The starting design is a helical minibinder of 74 residues, modelled against a HAD family phosphatase from an unclassified Candidatus Micrarchaeota archaeon.

Target sequence: MIKTIVVDLGNVYFTHGTRRGVEKIYGMVDAPKQTVDELFKSLPGKEGALLRQGKISMNEFKKRLEERLEVSREKADELVEIWHSSYEPNEGMPELMQKLSKNYRLIVFSGTVLERVQYLDKKYDFKKHFNDFVFTFDVGLNKRDKKIFECLLGKVGAAPSECVVVDDTQRILDDAKTFGFNTILYENTKQLVKDLETLGVRV

Starting binder sequence: SSELSDAELDAIADEVVALLNAGDYKSLAKIIYDLTDDELVKVMQKLPARGLDEALDQFEQAIAEYYDENNILD

Predicted complex (target, then binder):
Amino acid sequence: MIKTIVVDLGNVYFTHGTRRGVEKIYGMVDAPKQTVDELFKSLPGKEGALLRQGKISMNEFKKRLEERLEVSREKADELVEIWHSSYEPNEGMPELMQKLSKNYRLIVFSGTVLERVQYLDKKYDFKKHFNDFVFTFDVGLNKRDKKIFECLLGKVGAAPSECVVVDDTQRILDDAKTFGFNTILYENTKQLVKDLETLGVRV
Amino acid sequence: SSELSDAELDAIADEVVALLNAGDYKSLAKIIYDLTDDELVKVMQKLPARGLDEALDQFEQAIAEYYDENNILD
Repeated sequence: MIKTIVVDLGNVYFTHGTRRGVEKIYGMVDAPKQTVDELFKSLPGKEGALLRQGKISMNEFKKRLEERLEVSREKADELVEIWHSSYEPNEGMPELMQKLSKNYRLIVFSGTVLERVQYLDKKYDFKKHFNDFVFTFDVGLNKRDKKIFECLLGKVGAAPSECVVVDDTQRILDDAKTFGFNTILYENTKQLVKDLETLGVRV
Repeated sequence: SSELSDAELDAIADEVVALLNAGDYKSLAKIIYDLTDDELVKVMQKLPARGLDEALDQFEQAIAEYYDENNILD
């Protein structure tokens, strides 16, 4: 009996925006691919991970872009805009969330950046579907730290066995299972609908 | 679960170096899967003492490749 559905943003609700974004950025800067990856991807101990955990500000992050990519602040602003704009809703996901919101508690559980959330909500009004949010930048943890599931447990409003966690990353689902959550690996929206129906969710 | 001790981190660092030297990337991927980001940082900090800066660079690249293959970008 599912009461709460927990949804990731990147490569679930939205496209794989960081992957799509860095592919564009590689051609816009004269820096090694590894430097770009450390800045924008969530690699352990690097700027992209620190930003997502709220351990550095967006202003501090842009200073790191200027220094490591040898670009102006104006160029750094452009790169961040390209990064944020590379997230687009996946086909069918806004409609699915709208339908589910009528009967289920919906929670976002996302490794993301405050300024990206603001940008995407302004552009797509995505937050309207959801009852609550667990963001890595609010709690100072990434999703590979099991402690973040204590935060999630405080927000789901039901027993873990009455919740389903939807994510594109198997490691996150493996950890969720250890807390008693049902899990679905997201591949596409049609597959998600079928898997939700198997759990007794009315779509 | 409990945090890894310094001795446990040393043992993992030794194993990482051995696996890099052997080119055993399947076993290396299992280590990367099993550790948190904080634990990976702690292991990385022990690598310069066990070899040249090359071992650290190689491990960082292996982590980046593993994360990319498994969609761990956010």

The binder's third and fourth helices close around the target's loop at Leu43 and Pro44, while the end of its second helix meets target Arg144 and Arg171. Its C-terminal tail runs past target His16 and Arg19 to reach Arg52 and Arg116. All structures and outcomes here come from computation, not measurement. Each design mutates the current lead, initially this starting binder, and is compared with it.

Is the effect of D68G on affinity enhancing, neutral or detrimental? Detrimental, by prediction. Binder Asp68, in the fourth helix, forms salt bridges with target Arg19 and Lys41. Glycine has no side chain to pair with them and only grazes Arg19. The same helix loses its packing on target Leu43, so both charge pairing and helix support may suffer.

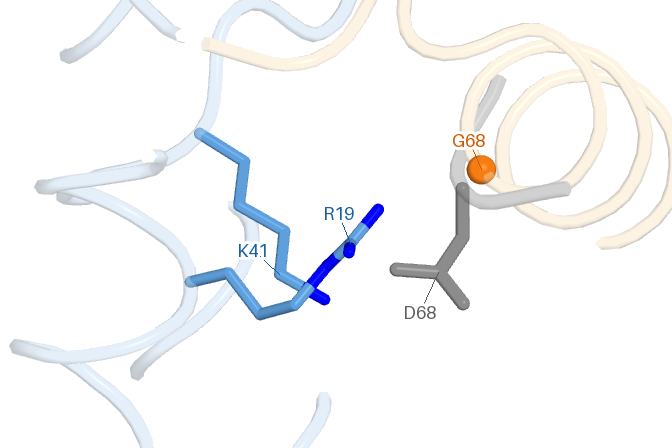
D68G near target Arg19 and Lys41, with the old side chain gray, the new one orange and the target's residues blue. Here and below, any dashes link polar atoms that lie close in one sampled model; the description keeps to bonds found in a majority of the models.

True or false: the L40Y design binds less tightly than the current lead? True, and the predicted drop is large. Tyrosine at this third-helix position still rests on target Pro44, as leucine does, but binder Val41 and Ile63 lose their hold on that proline. The bulky ring probably crowds a snug nonpolar cluster, and new contacts near the second helix do not compensate.

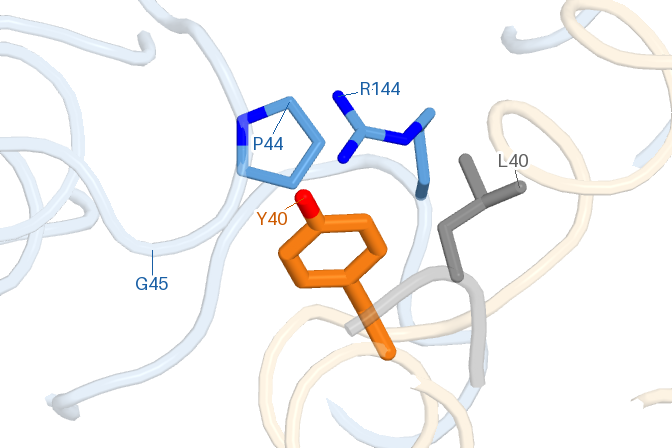
L40Y with target Pro44, Gly45 and Arg144.

Can you tell whether binding gets worse or better with E60D? Worse, the prediction says. In the binder's fourth helix, either acid pairs with target Lys46 and lies near the like charge of target Glu38, so the contacts do not explain the result. Aspartate's shorter reach or weaker preference for helices might matter.

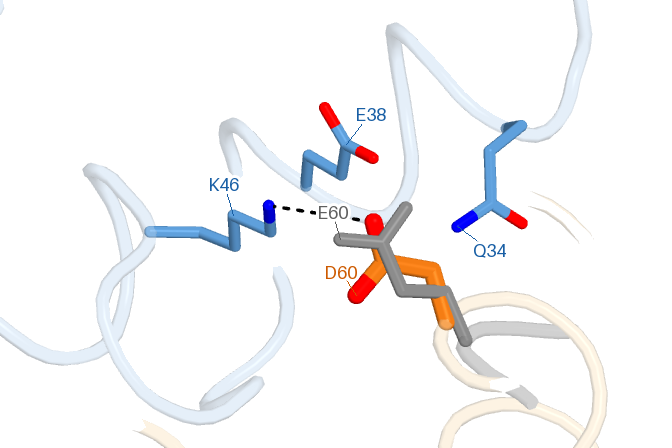
E60D with target Gln34, Glu38 and Lys46.

Is the effect of D74S on affinity positive, negative or null? Negative, as computed. Asp74 ends the binder's tail, forming salt bridges with target Arg52 and Arg116 and hydrogen bonds with target Thr18 and Tyr87. Serine leaves only backbone hydrogen bonds to the arginines, and binder Leu73 loses its backbone pairing with target Ser42. This positive pocket appears to favor an acidic side chain.

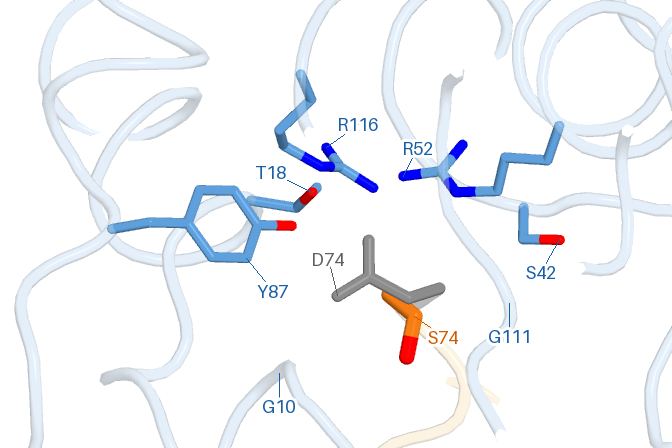
D74S with nearby target residues, including Thr18, Arg52, Tyr87 and Arg116.

What do I32Q and N71L together do to binding? They are predicted to impair it severely. In the current lead, the backbone of second-helix Ile32 bonds to target Arg144, while Asn71 in the tail lies against target His16 and bonds to target Arg19. Leucine cannot make side-chain hydrogen bonds, and glutamine might unsettle the binder's own packing. However, this design cannot be placed reliably on the target, so the cause stays open.

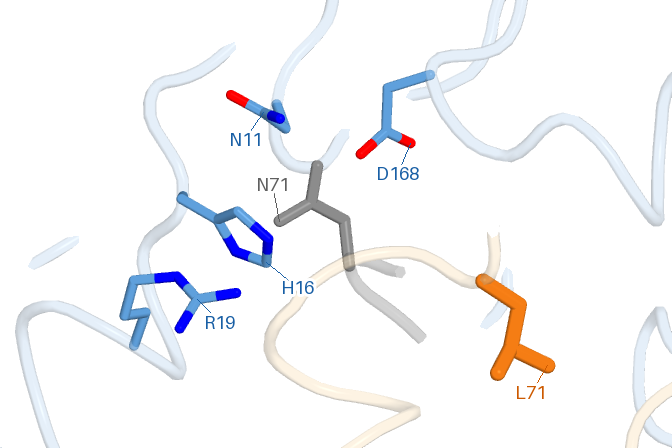
N71L, laid onto the earlier design's pose, with target Asn11, His16, Arg19 and Asp168.

How would you classify L35V with E60R: enhancing, neutral or detrimental? Detrimental, in the model. Valine in the loop after the binder's second helix loses Leu35's backbone bond to target Arg144. Arginine at binder position 60 turns the salt bridge with target Lys46 into a meeting of positive charges. Repulsion is a plausible cause, though the mutations are not separated.

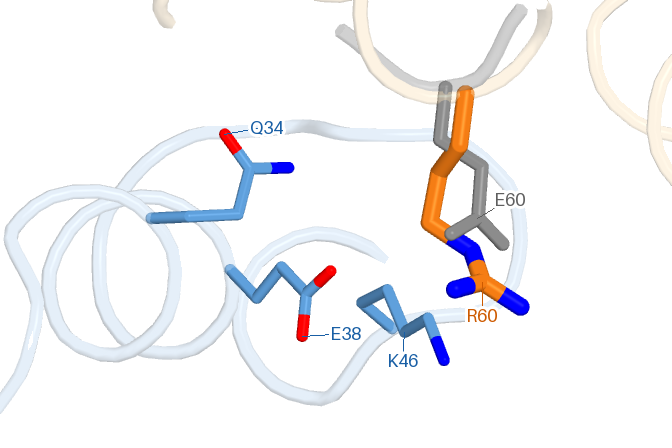
E60R with target Gln34, Glu38 and Lys46.

Is it true that A64H with L73Q weakens binding? Yes, by prediction. Histidine in the fourth helix keeps alanine's contact with target Leu43 and adds hydrogen bonds to the target's Gln34 and Asp37. In the tail, glutamine gives up leucine's packing on target Arg19 and its backbone bonds to target Ser42 and Arg52. A looser tail may outweigh the gains, but either mutation could be responsible.

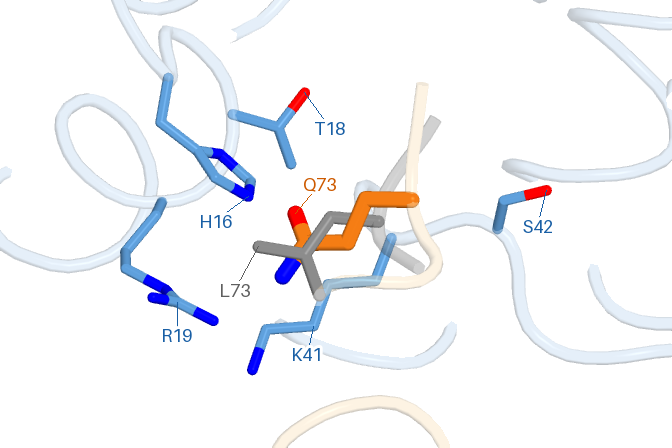
L73Q with target His16, Thr18, Arg19, Lys41 and Ser42.

Does binding get worse or better with L73V? Most likely neither, as modelled. Like leucine, valine nestles against target His16, Thr18, Arg19 and Lys41 and pairs its backbone with target Ser42, although the bond to target Arg52 goes. A smaller nonpolar side chain seems sufficient at this point in the tail.

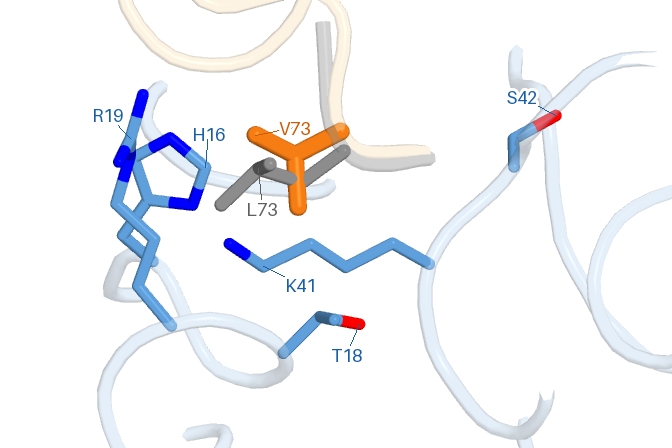
L73V with target His16, Thr18, Arg19, Lys41 and Ser42.

Is the effect of I72E positive, negative or null? Positive for predicted affinity. Binder Ile72, in the tail, simply leans on target Thr169. Glutamate keeps that contact and adds a salt bridge to target Arg144, which also gains a bond to the backbone of binder Tyr33. Supplying an opposite charge to this arginine probably explains the gain. This design becomes the current lead, and I72E is carried forward.

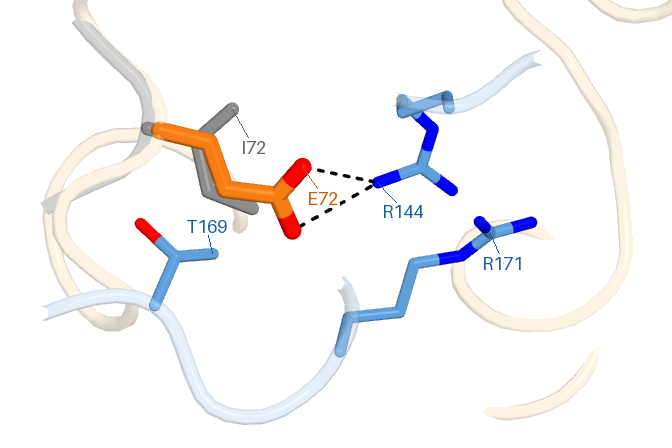
I72E with target Arg144, Thr169 and Arg171.

What does L35A do to binding? It leaves predicted binding about the same, so it is not kept. This binder loop residue reaches target Arg144 through its backbone. Alanine preserves that bond and adds another to target Arg171, suggesting that the leucine side chain contributes little.

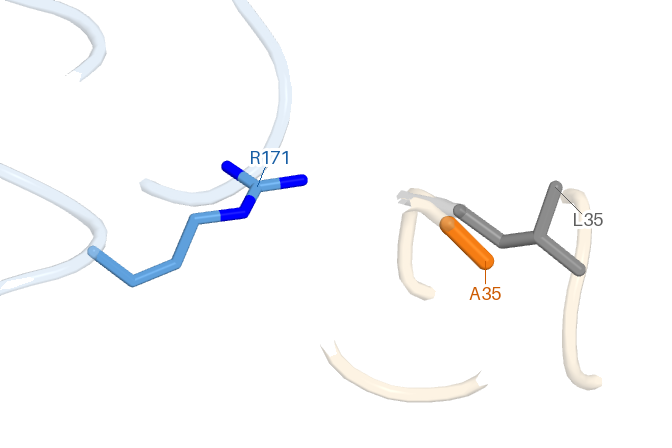
L35A with target Arg171.

With Glu72 now in the binder, is D74S enhancing, neutral or detrimental? Detrimental again, by prediction. The terminal serine bonds through its backbone to target Thr18, Arg52 and Tyr87, but aspartate's salt bridges to target Arg52 and Arg116 are gone. Hydrogen bonds apparently cannot replace the side-chain charge.

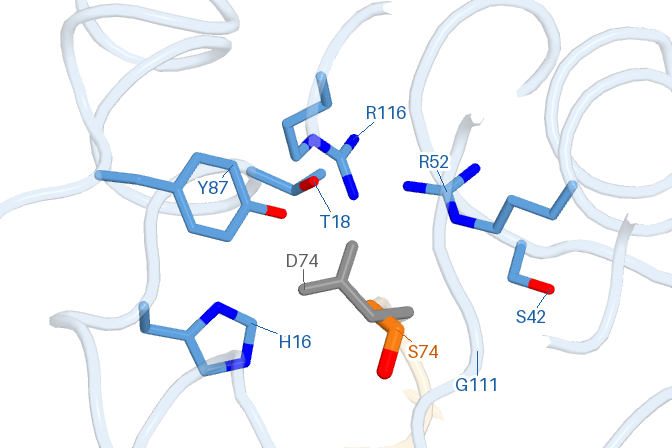
D74S with nearby target residues, including Thr18, Arg52, Tyr87 and Arg116.

True or false: the design with S1D and D74F binds less tightly than the current lead? True, as computed. The binder's first residue has no lasting target contact as either serine or aspartate. At the other end, phenylalanine makes backbone bonds but forfeits the salt bridges to target Arg52 and Arg116, and binder Leu73 slips off target His16 and Arg19. The missing charge fits the serine results, though S1D may contribute too.

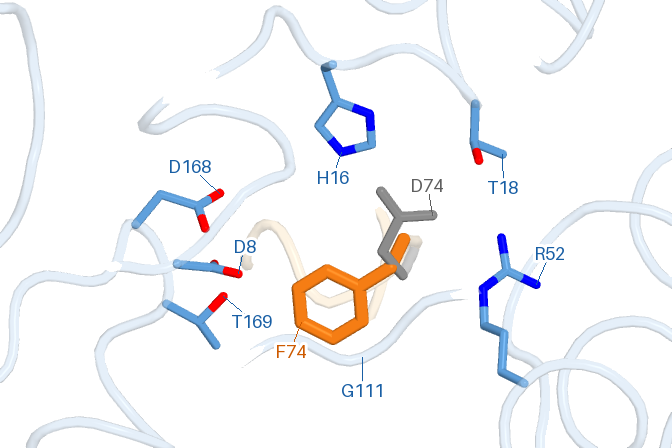
D74F with nearby target residues, including His16, Thr18, Arg52 and Asp168.

Can you tell whether T36N with Y66F makes binding worse or better? Better, the prediction says. In the loop before the binder's third helix, Thr36 only brushes the target, whereas asparagine settles against target Arg144. Position 66, in the fourth helix, skims that arginine with either ring. Binder Ser1 also gains hydrogen bonds to target Asp145. The closer fit may help, but neither mutation can be credited alone. Both join I72E in the current lead.

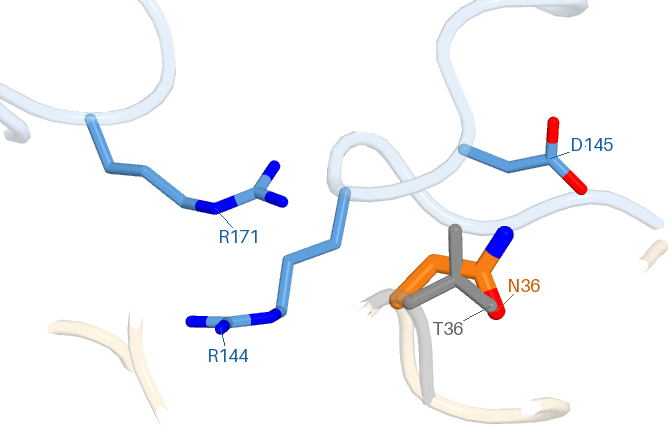
T36N with target Arg144, Asp145 and Arg171.

Is the effect of V41Y with F66E on affinity positive, negative or null? Negative, in the model. Tyrosine in the third helix extends valine's contact with target Pro44 to Gly45, but binder Met44 comes off that proline and binder Tyr67 off target Leu43. Glutamate at binder position 66 loses phenylalanine's faint contact with target Arg144. Crowding around the proline is one possibility, and disturbed packing within the binder is another.

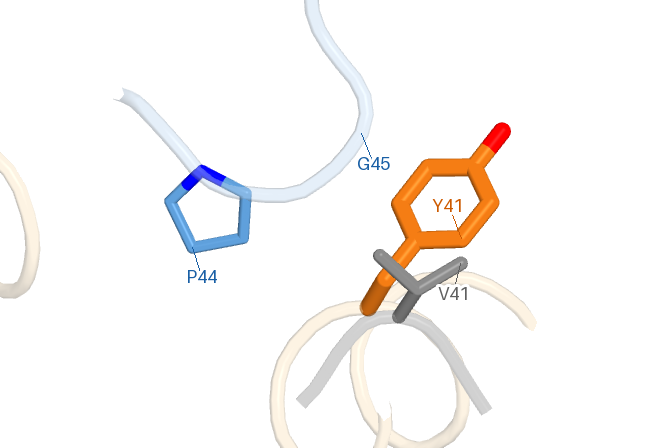
V41Y with target Pro44 and Gly45.

What do V41T and E72Q do to binding? They are predicted to impair it. Threonine, similar in size to valine but polar, makes only glancing contact with target Pro44. Glutamine in the tail stays on target Thr169 but reduces the salt bridge with target Arg144 to a hydrogen bond. Either loss could account for the result.

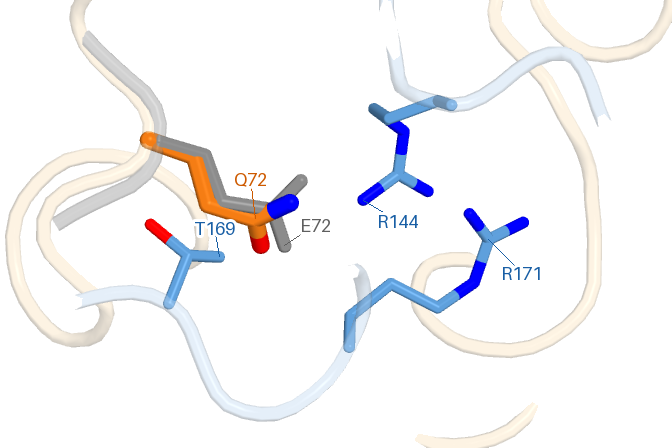
E72Q with target Arg144, Thr169 and Arg171.

Would you call L35Q with L73I enhancing, neutral or detrimental? Roughly neutral for predicted affinity, so neither is kept. Glutamine retains the loop's backbone bond to target Arg144. Isoleucine lets go of target Thr18 and Arg52 but keeps the tail's packing on target His16, Arg19 and Lys41 and its pairing with target Ser42. Those retained contacts appear to be enough.

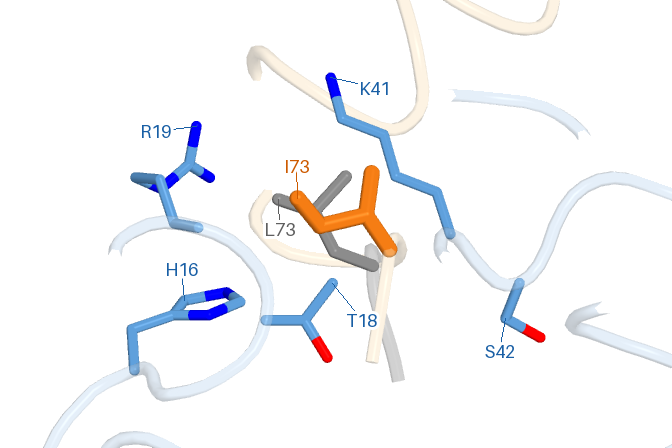
L73I with target His16, Thr18, Arg19, Lys41 and Ser42.

The best design overall carries T36N, Y66F and I72E. It is predicted to bind far better than the starting design, and its interface is modelled with confidence.

Final binder sequence: SSELSDAELDAIADEVVALLNAGDYKSLAKIIYDLNDDELVKVMQKLPARGLDEALDQFEQAIAEFYDENNELD

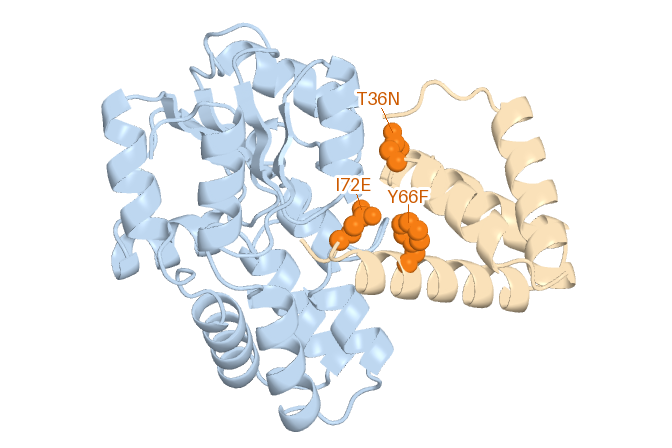
The whole final complex, with the target pale blue, the binder pale orange and the side chains that differ from the start as orange spheres.

For this target, the predictions favor acids facing its basic residues: binder Asp68 at target Arg19 and Lys41, Glu72 at Arg144, and Asp74 at Arg52 and Arg116. Binder Asp37 also pairs with target Arg144, though it is never varied. Opposite target Lys46, glutamate at binder position 60 fares better than aspartate.

Around target Leu43 and Pro44, the predictions favor keeping the close packing of binder Leu40, Val41, Ile63, Ala64 and Tyr67. In the tail, Asn71 is best retained, and position 73 accepts leucine, valine or isoleucine. Binder position 35 tolerates alanine or glutamine, which keep its backbone bond to target Arg144, while Asn36 and Phe66 are favored as a pair.

The predictions argue against removing the acids at binder positions 68 and 74 or placing tyrosine at 40. Less certainly, because the evidence comes from paired mutations, they discourage a positive charge at 60, loss of the charge at 72, a bulky or polar residue at 41 and a polar one at 73.